# A nanobody against a bacterial SRPBCC family protein

The target, a bacterial SRPBCC family protein or one domain of it, had this sequence: MRRYIHETVVSTPPESLFRAITELTHWPRWDPELESIEHDGALAPGTRFFLTPRGGPRVRMSIEKAEAPSCFSDLSHLPLATLRTVHEFHPVPGGGTRVRLTLEVFGPLGFLWDRLLVRKQAAGAEAQTRAFVRHVEQRS

The starting design, a nanobody (VHH) of 115 residues, had this sequence: QVQLQESGGGLVQAGGSLRLSCAASGSITGLTVFTWYRQAPGKQREWVATMIGDLFEMYASSVEGRFTLSRDNAKNTVYLQMNSLKPEDTAVYYCNLLWRDRFYWGQGTQVTVSS

The site on the target comprised the helical residues F111, L112, W113, R115, L116 and R119, together with the loop residues G55, G56, P57, P79, L80 and L109. Residues are numbered sequentially along each chain, without an antibody numbering scheme. Every structure and outcome described here was computed, and none was measured.

At each step a script introduced a mutation into the template, meaning the best design so far, and the variant was compared with that template. The first template was the starting design, which could not be placed on the target with confidence.

## The CDR1 and CDR2 loops

The first step, E57I in the nanobody's CDR2, gave a better predicted binder. The complex now had a credible pose, although I57 itself made no consistent contact with the target, so direct contacts did not explain the gain. Removing a negative charge near a largely nonpolar site may have helped, or isoleucine may have favored a suitable loop shape. E57I was carried forward.

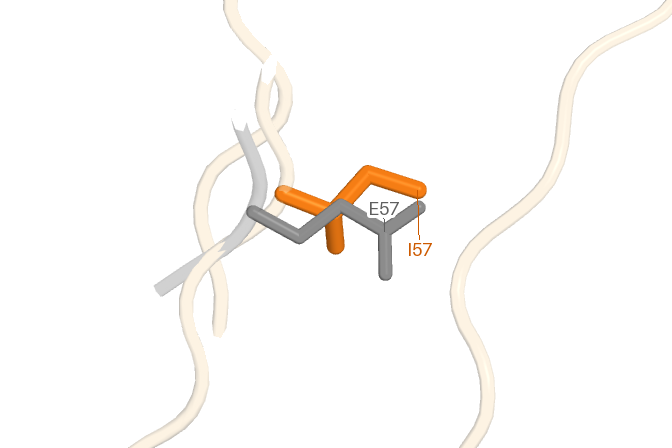
Close-up of E57I, with no target residue near enough to draw; in the close-ups, the old side chain is gray, the new one orange and target residues blue. Throughout, dashed lines are the polar contacts of just the one model drawn; a bond that most other predictions lack is treated as absent in the text.

With F34W in CDR1, the variant was neither a better nor a poorer predicted binder to any clear degree. Neither the phenylalanine nor the tryptophan touched the target consistently. The larger ring system apparently found room without adding anything to the interface, and the template kept F34.

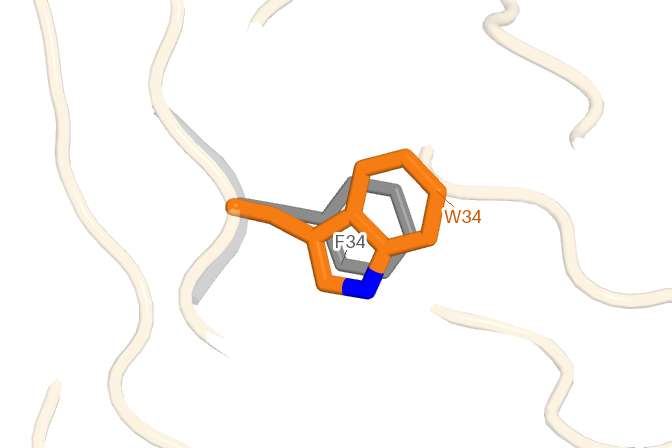
Close-up of F34W, with no target residue within drawing range.

M58I, in CDR2, produced a much poorer predicted binder. M58 had rested against the target's W113, whereas the isoleucine variant had no reliable pose. Both side chains are hydrophobic, but methionine is long and flexible, while isoleucine is shorter and branches next to the backbone. Reach and shape probably mattered more than hydrophobicity alone, and M58 was retained.

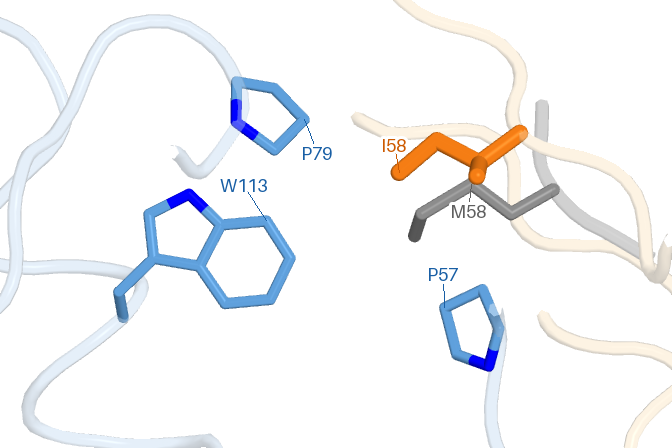
Close-up of M58I with target residues P57, P79 and W113.

The next step was L31V in CDR1, and the result was a far poorer predicted binder. L31 had lain against the target's F111 and L112; with valine, the prediction no longer settled on a binding arrangement. Valine has one carbon fewer and may have been too short to cover this exposed nonpolar surface. The mutation was discarded.

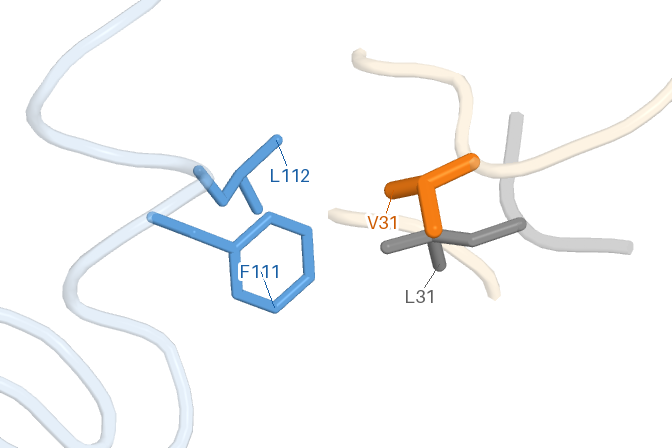
Close-up of L31V with target residues F111 and L112.

Changing CDR2 by M58F made the nanobody a much poorer predicted binder. In place of the methionine's contact with the target's W113, there was no dependable pose at all. An aromatic ring can pair well with tryptophan, but only if it can be positioned to do so. Like isoleucine, phenylalanine presumably could not follow the contour that the flexible methionine fitted. The template was unchanged.

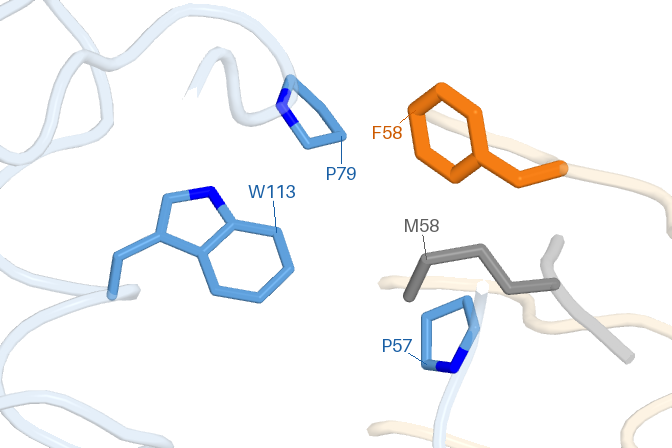
Close-up of M58F with target residues P57, P79 and W113.

Y59N, at the neighboring CDR2 position, yielded a poorer predicted binder. Y59 had only grazed the target's P57, yet the asparagine variant could not be confidently positioned. So light a contact hardly accounted for the loss. The tyrosine ring may instead have supported the nanobody's own structure in a way that a small polar amide could not. Y59 stayed.

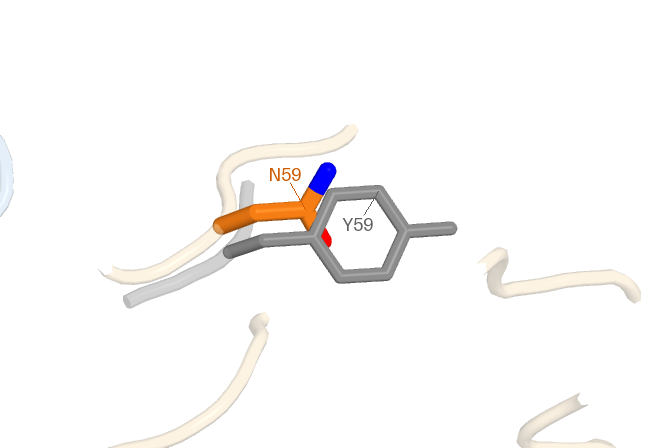
Close-up of Y59N, with no target residue close enough to be shown.

## The face of the target helix

A far better predicted binder came from V33A in CDR1. V33 had touched the target's L112, whereas A33 touched L116, and the nanobody's L98, in CDR3, gained a contact with L112. These two target leucines lie about one helical turn apart on the same face. Trimming valine to a single methyl group plausibly let that face settle more snugly between CDR1 and CDR3. The template now carried E57I and V33A.

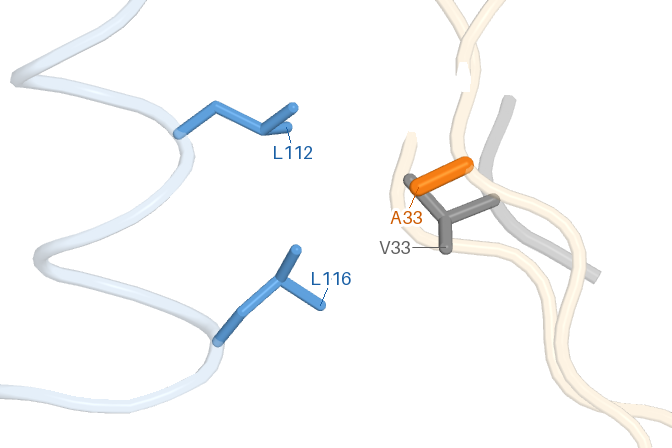
Close-up of V33A with target residues L112 and L116.

The CDR3 mutation D101A led to a poorer predicted binder. D101 had formed a salt bridge with the target's R115, along with a hydrogen bond to it involving the backbone. The alanine variant adopted a different pose, in which A101 made a backbone-to-backbone hydrogen bond with the target's L116 and lay against L117 and K120. The shift suggested that the charge pair had helped fix the nanobody's position along the helix, and that the new contacts were an inadequate substitute. D101 was kept.

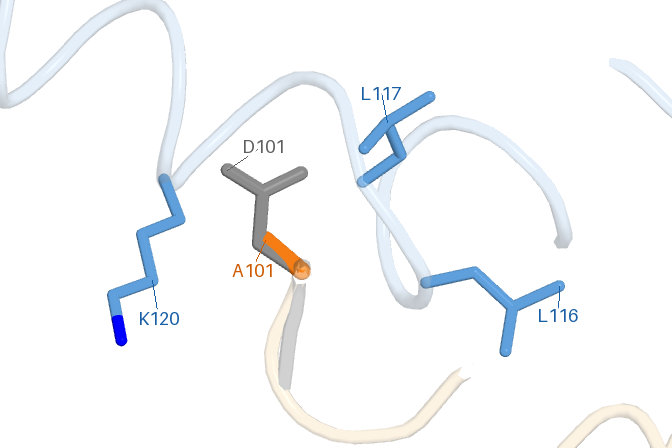
Close-up of D101A with target residues L116, L117 and K120, the old binder being superimposed on the new pose.

L31I, in CDR1, made the design a better predicted binder. Leucine had contacted both F111 and L112 of the target, while isoleucine contacted only F111. Elsewhere, the nanobody's D101 gained a salt bridge with the target's R119. Isoleucine retains the volume that valine lacked but distributes it differently from leucine, which may have allowed a small adjustment that brought CDR3 closer to R119. A mutation could therefore help even while giving up a contact of its own. L31I joined E57I and V33A in the template.

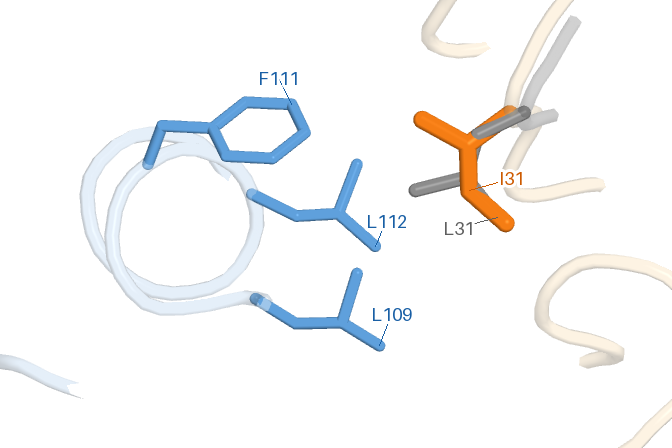
Close-up of L31I with target residues L109, F111 and L112.

## Nonpolar and charged contacts across the site

After I52V in CDR2, the nanobody was a poorer predicted binder. I52 had reached the target's L112 and W113, but the shorter valine reached only L112. The nanobody's F56 also changed partners, leaving the target's L80 for L109 and W113. One reading is that the missing carbon opened a gap beside W113, which F56 filled at the expense of its former contact. The template kept I52.

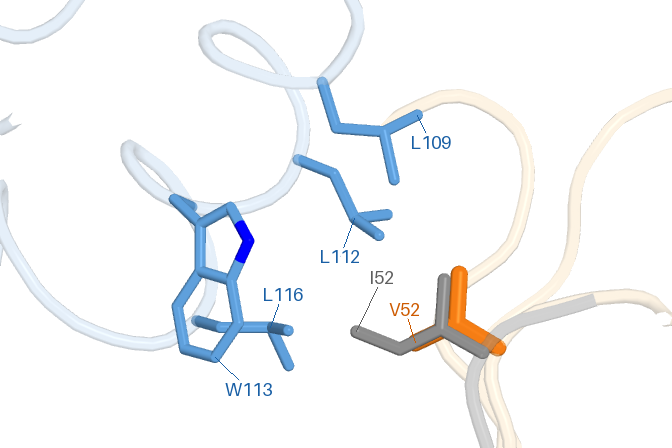
Close-up of I52V with target residues L109, L112, W113 and L116.

D101L, in CDR3, resulted in a much poorer predicted binder. In this template the aspartate lay against the target's R115, retained the backbone hydrogen bond to it, and formed salt bridges with R115 and R119. With leucine, no trustworthy pose emerged. Leucine resembles aspartate in outline but cannot pair with an arginine's positive charge. Together with D101A, this pointed to a need for the carboxylate, and the mutation was dropped.

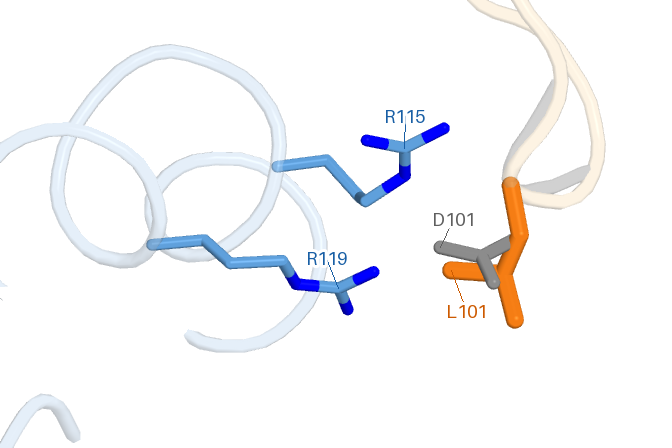
Close-up of D101L with target residues R115 and R119, the variant being overlaid on the template's pose.

The step that introduced L98Y into CDR3 gave a far poorer predicted binder. Tyrosine touched the same target residues as leucine had, namely L112, R115 and L116, but the salt bridge between the nanobody's D101 and the target's R119 disappeared. The bulkier side chain may have displaced CDR3 enough to separate the charges. An unchanged set of neighbors evidently did not guarantee an equally good fit. L98 remained.

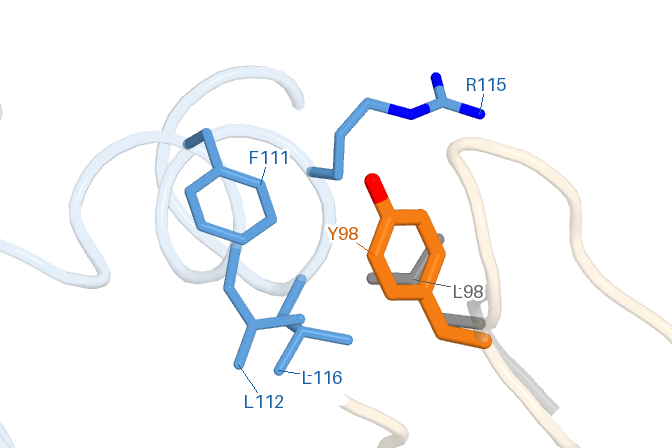
Close-up of L98Y with target residues F111, L112, R115 and L116.

A33E, in CDR1, turned the template into a much poorer predicted binder. A33 had by now been nestled against both L112 and L116 of the target, whereas the glutamate variant lacked a convincing pose. Glutamate would have brought extra bulk and a charge to leucines that could not compensate for its loss of surrounding water. Since valine had also fared worse than alanine, this position appeared to suit a very small nonpolar group. A33 was retained.

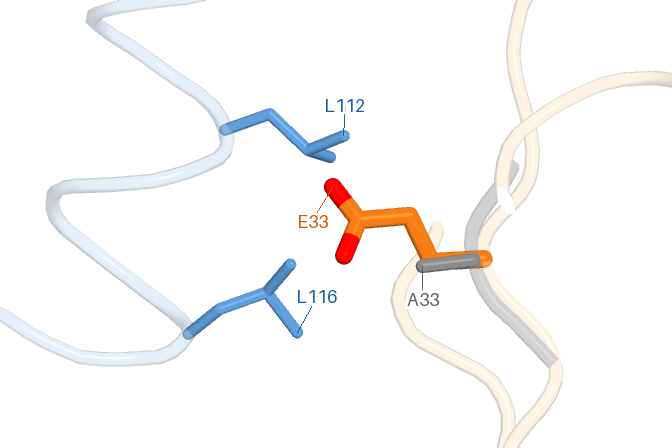
Close-up of A33E with target residues L112 and L116, the variant being overlaid on the template's pose.

For L98F in CDR3, the outcome was a poorer predicted binder. Phenylalanine preserved the leucine's contacts with the target's L112, R115 and L116, and the nanobody's F103 gained a contact with L116. As with tyrosine, however, D101 lost its salt bridge to the target's R119. Ring bulk seemed the likely common cause, and tyrosine's hydroxyl may have accounted for its heavier penalty. The template did not change.

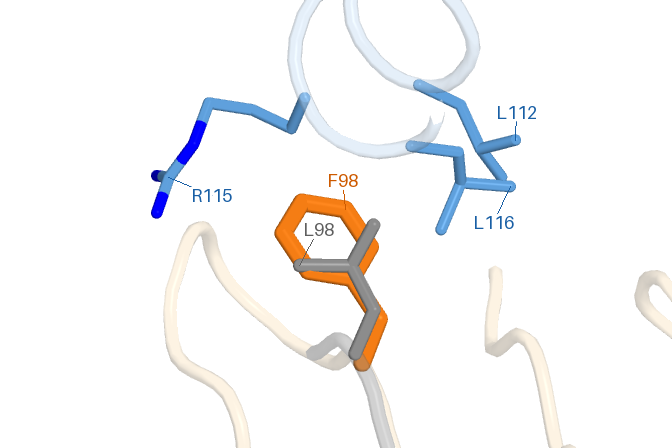
Close-up of L98F with target residues L112, R115 and L116.

M58F was tried again in CDR2, now with V33A and L31I present, and gave a far poorer predicted binder. Methionine had spanned the target's P57 and W113. This time the phenylalanine variant had a defined pose, but its ring lay against P57 and P79 and missed W113. This supported the inference that the position needed a side chain able to bend toward the tryptophan. M58 stayed in place.

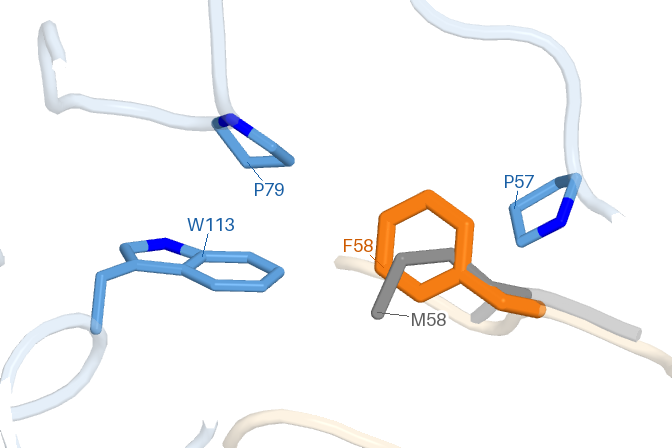
Close-up of M58F with target residues P57, P79 and W113.

With L98I in CDR3, the design became a much poorer predicted binder. L98 had fitted against the target's L112, R115 and L116, but its isomer left the complex without a reliable pose. Size could not explain this; branching beside the backbone may have spoiled the fit or the loop's conformation. The same exchange had helped at position 31, so even a conservative mutation depended on its surroundings. L98I was not adopted.

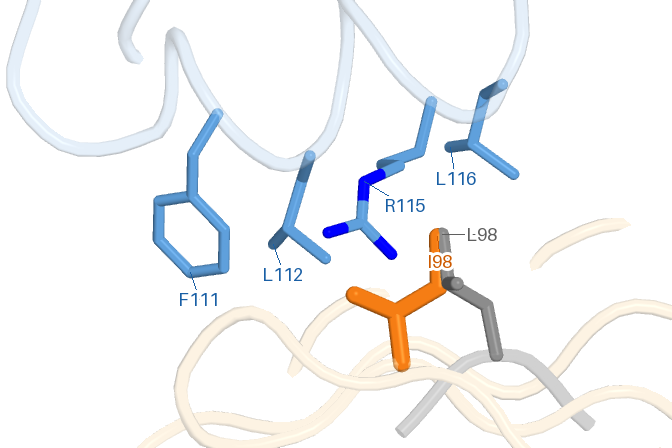
Close-up of L98I with target residues F111, L112, R115 and L116.

## The assembled interface

The best design overall combined L31I, V33A and E57I. It was a far better predicted binder than the starting design, and its interface was modelled with confidence.

Its sequence was: QVQLQESGGGLVQAGGSLRLSCAASGSITGITAFTWYRQAPGKQREWVATMIGDLFIMYASSVEGRFTLSRDNAKNTVYLQMNSLKPEDTAVYYCNLLWRDRFYWGQGTQVTVSS

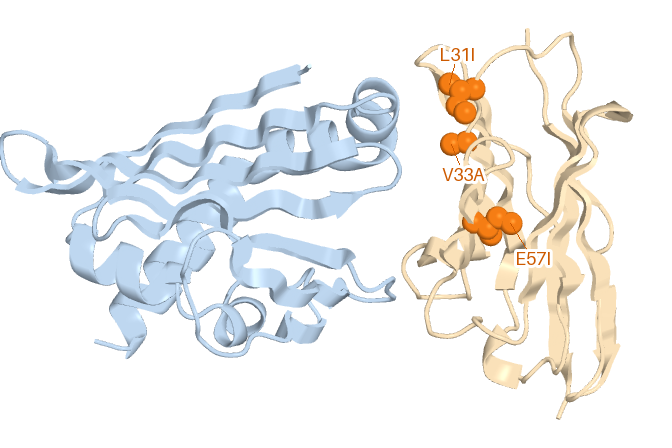
The whole final complex, with the target in pale blue, the binder in pale orange and the side chains that differ from the start as orange spheres.

The predictions favored a closely fitted nonpolar surface against the target helix. On the binder, this meant isoleucine at 31 against the target's F111, a small alanine at 33 against L112 and L116, isoleucine at 52 reaching L112 and W113, and leucine at 98 against L112, R115 and L116. A flexible methionine at 58 linked the target's W113 and P57. Beside this surface, the predictions favored aspartate at 101, paired with the target's R115 and R119. Away from firm contact, they preferred isoleucine to glutamate at 57 and tyrosine to asparagine at 59.

Other binder residues completed the modelled interface but were never varied. F56 lay against the target's P79 and L80, and F103 against R115. In the framework, W47 covered the target's G56 and P57, and S61 made a backbone-to-backbone hydrogen bond with G55.

The predictions argued against shortening the side chain at 31 or 52, adding bulk or charge at 33, placing an aromatic ring or isoleucine at 58 or 98, and removing the negative charge at 101. Overall, they favored nonpolar side chains of closely matched size and shape, arranged so that the binder's aspartate could reach both target arginines.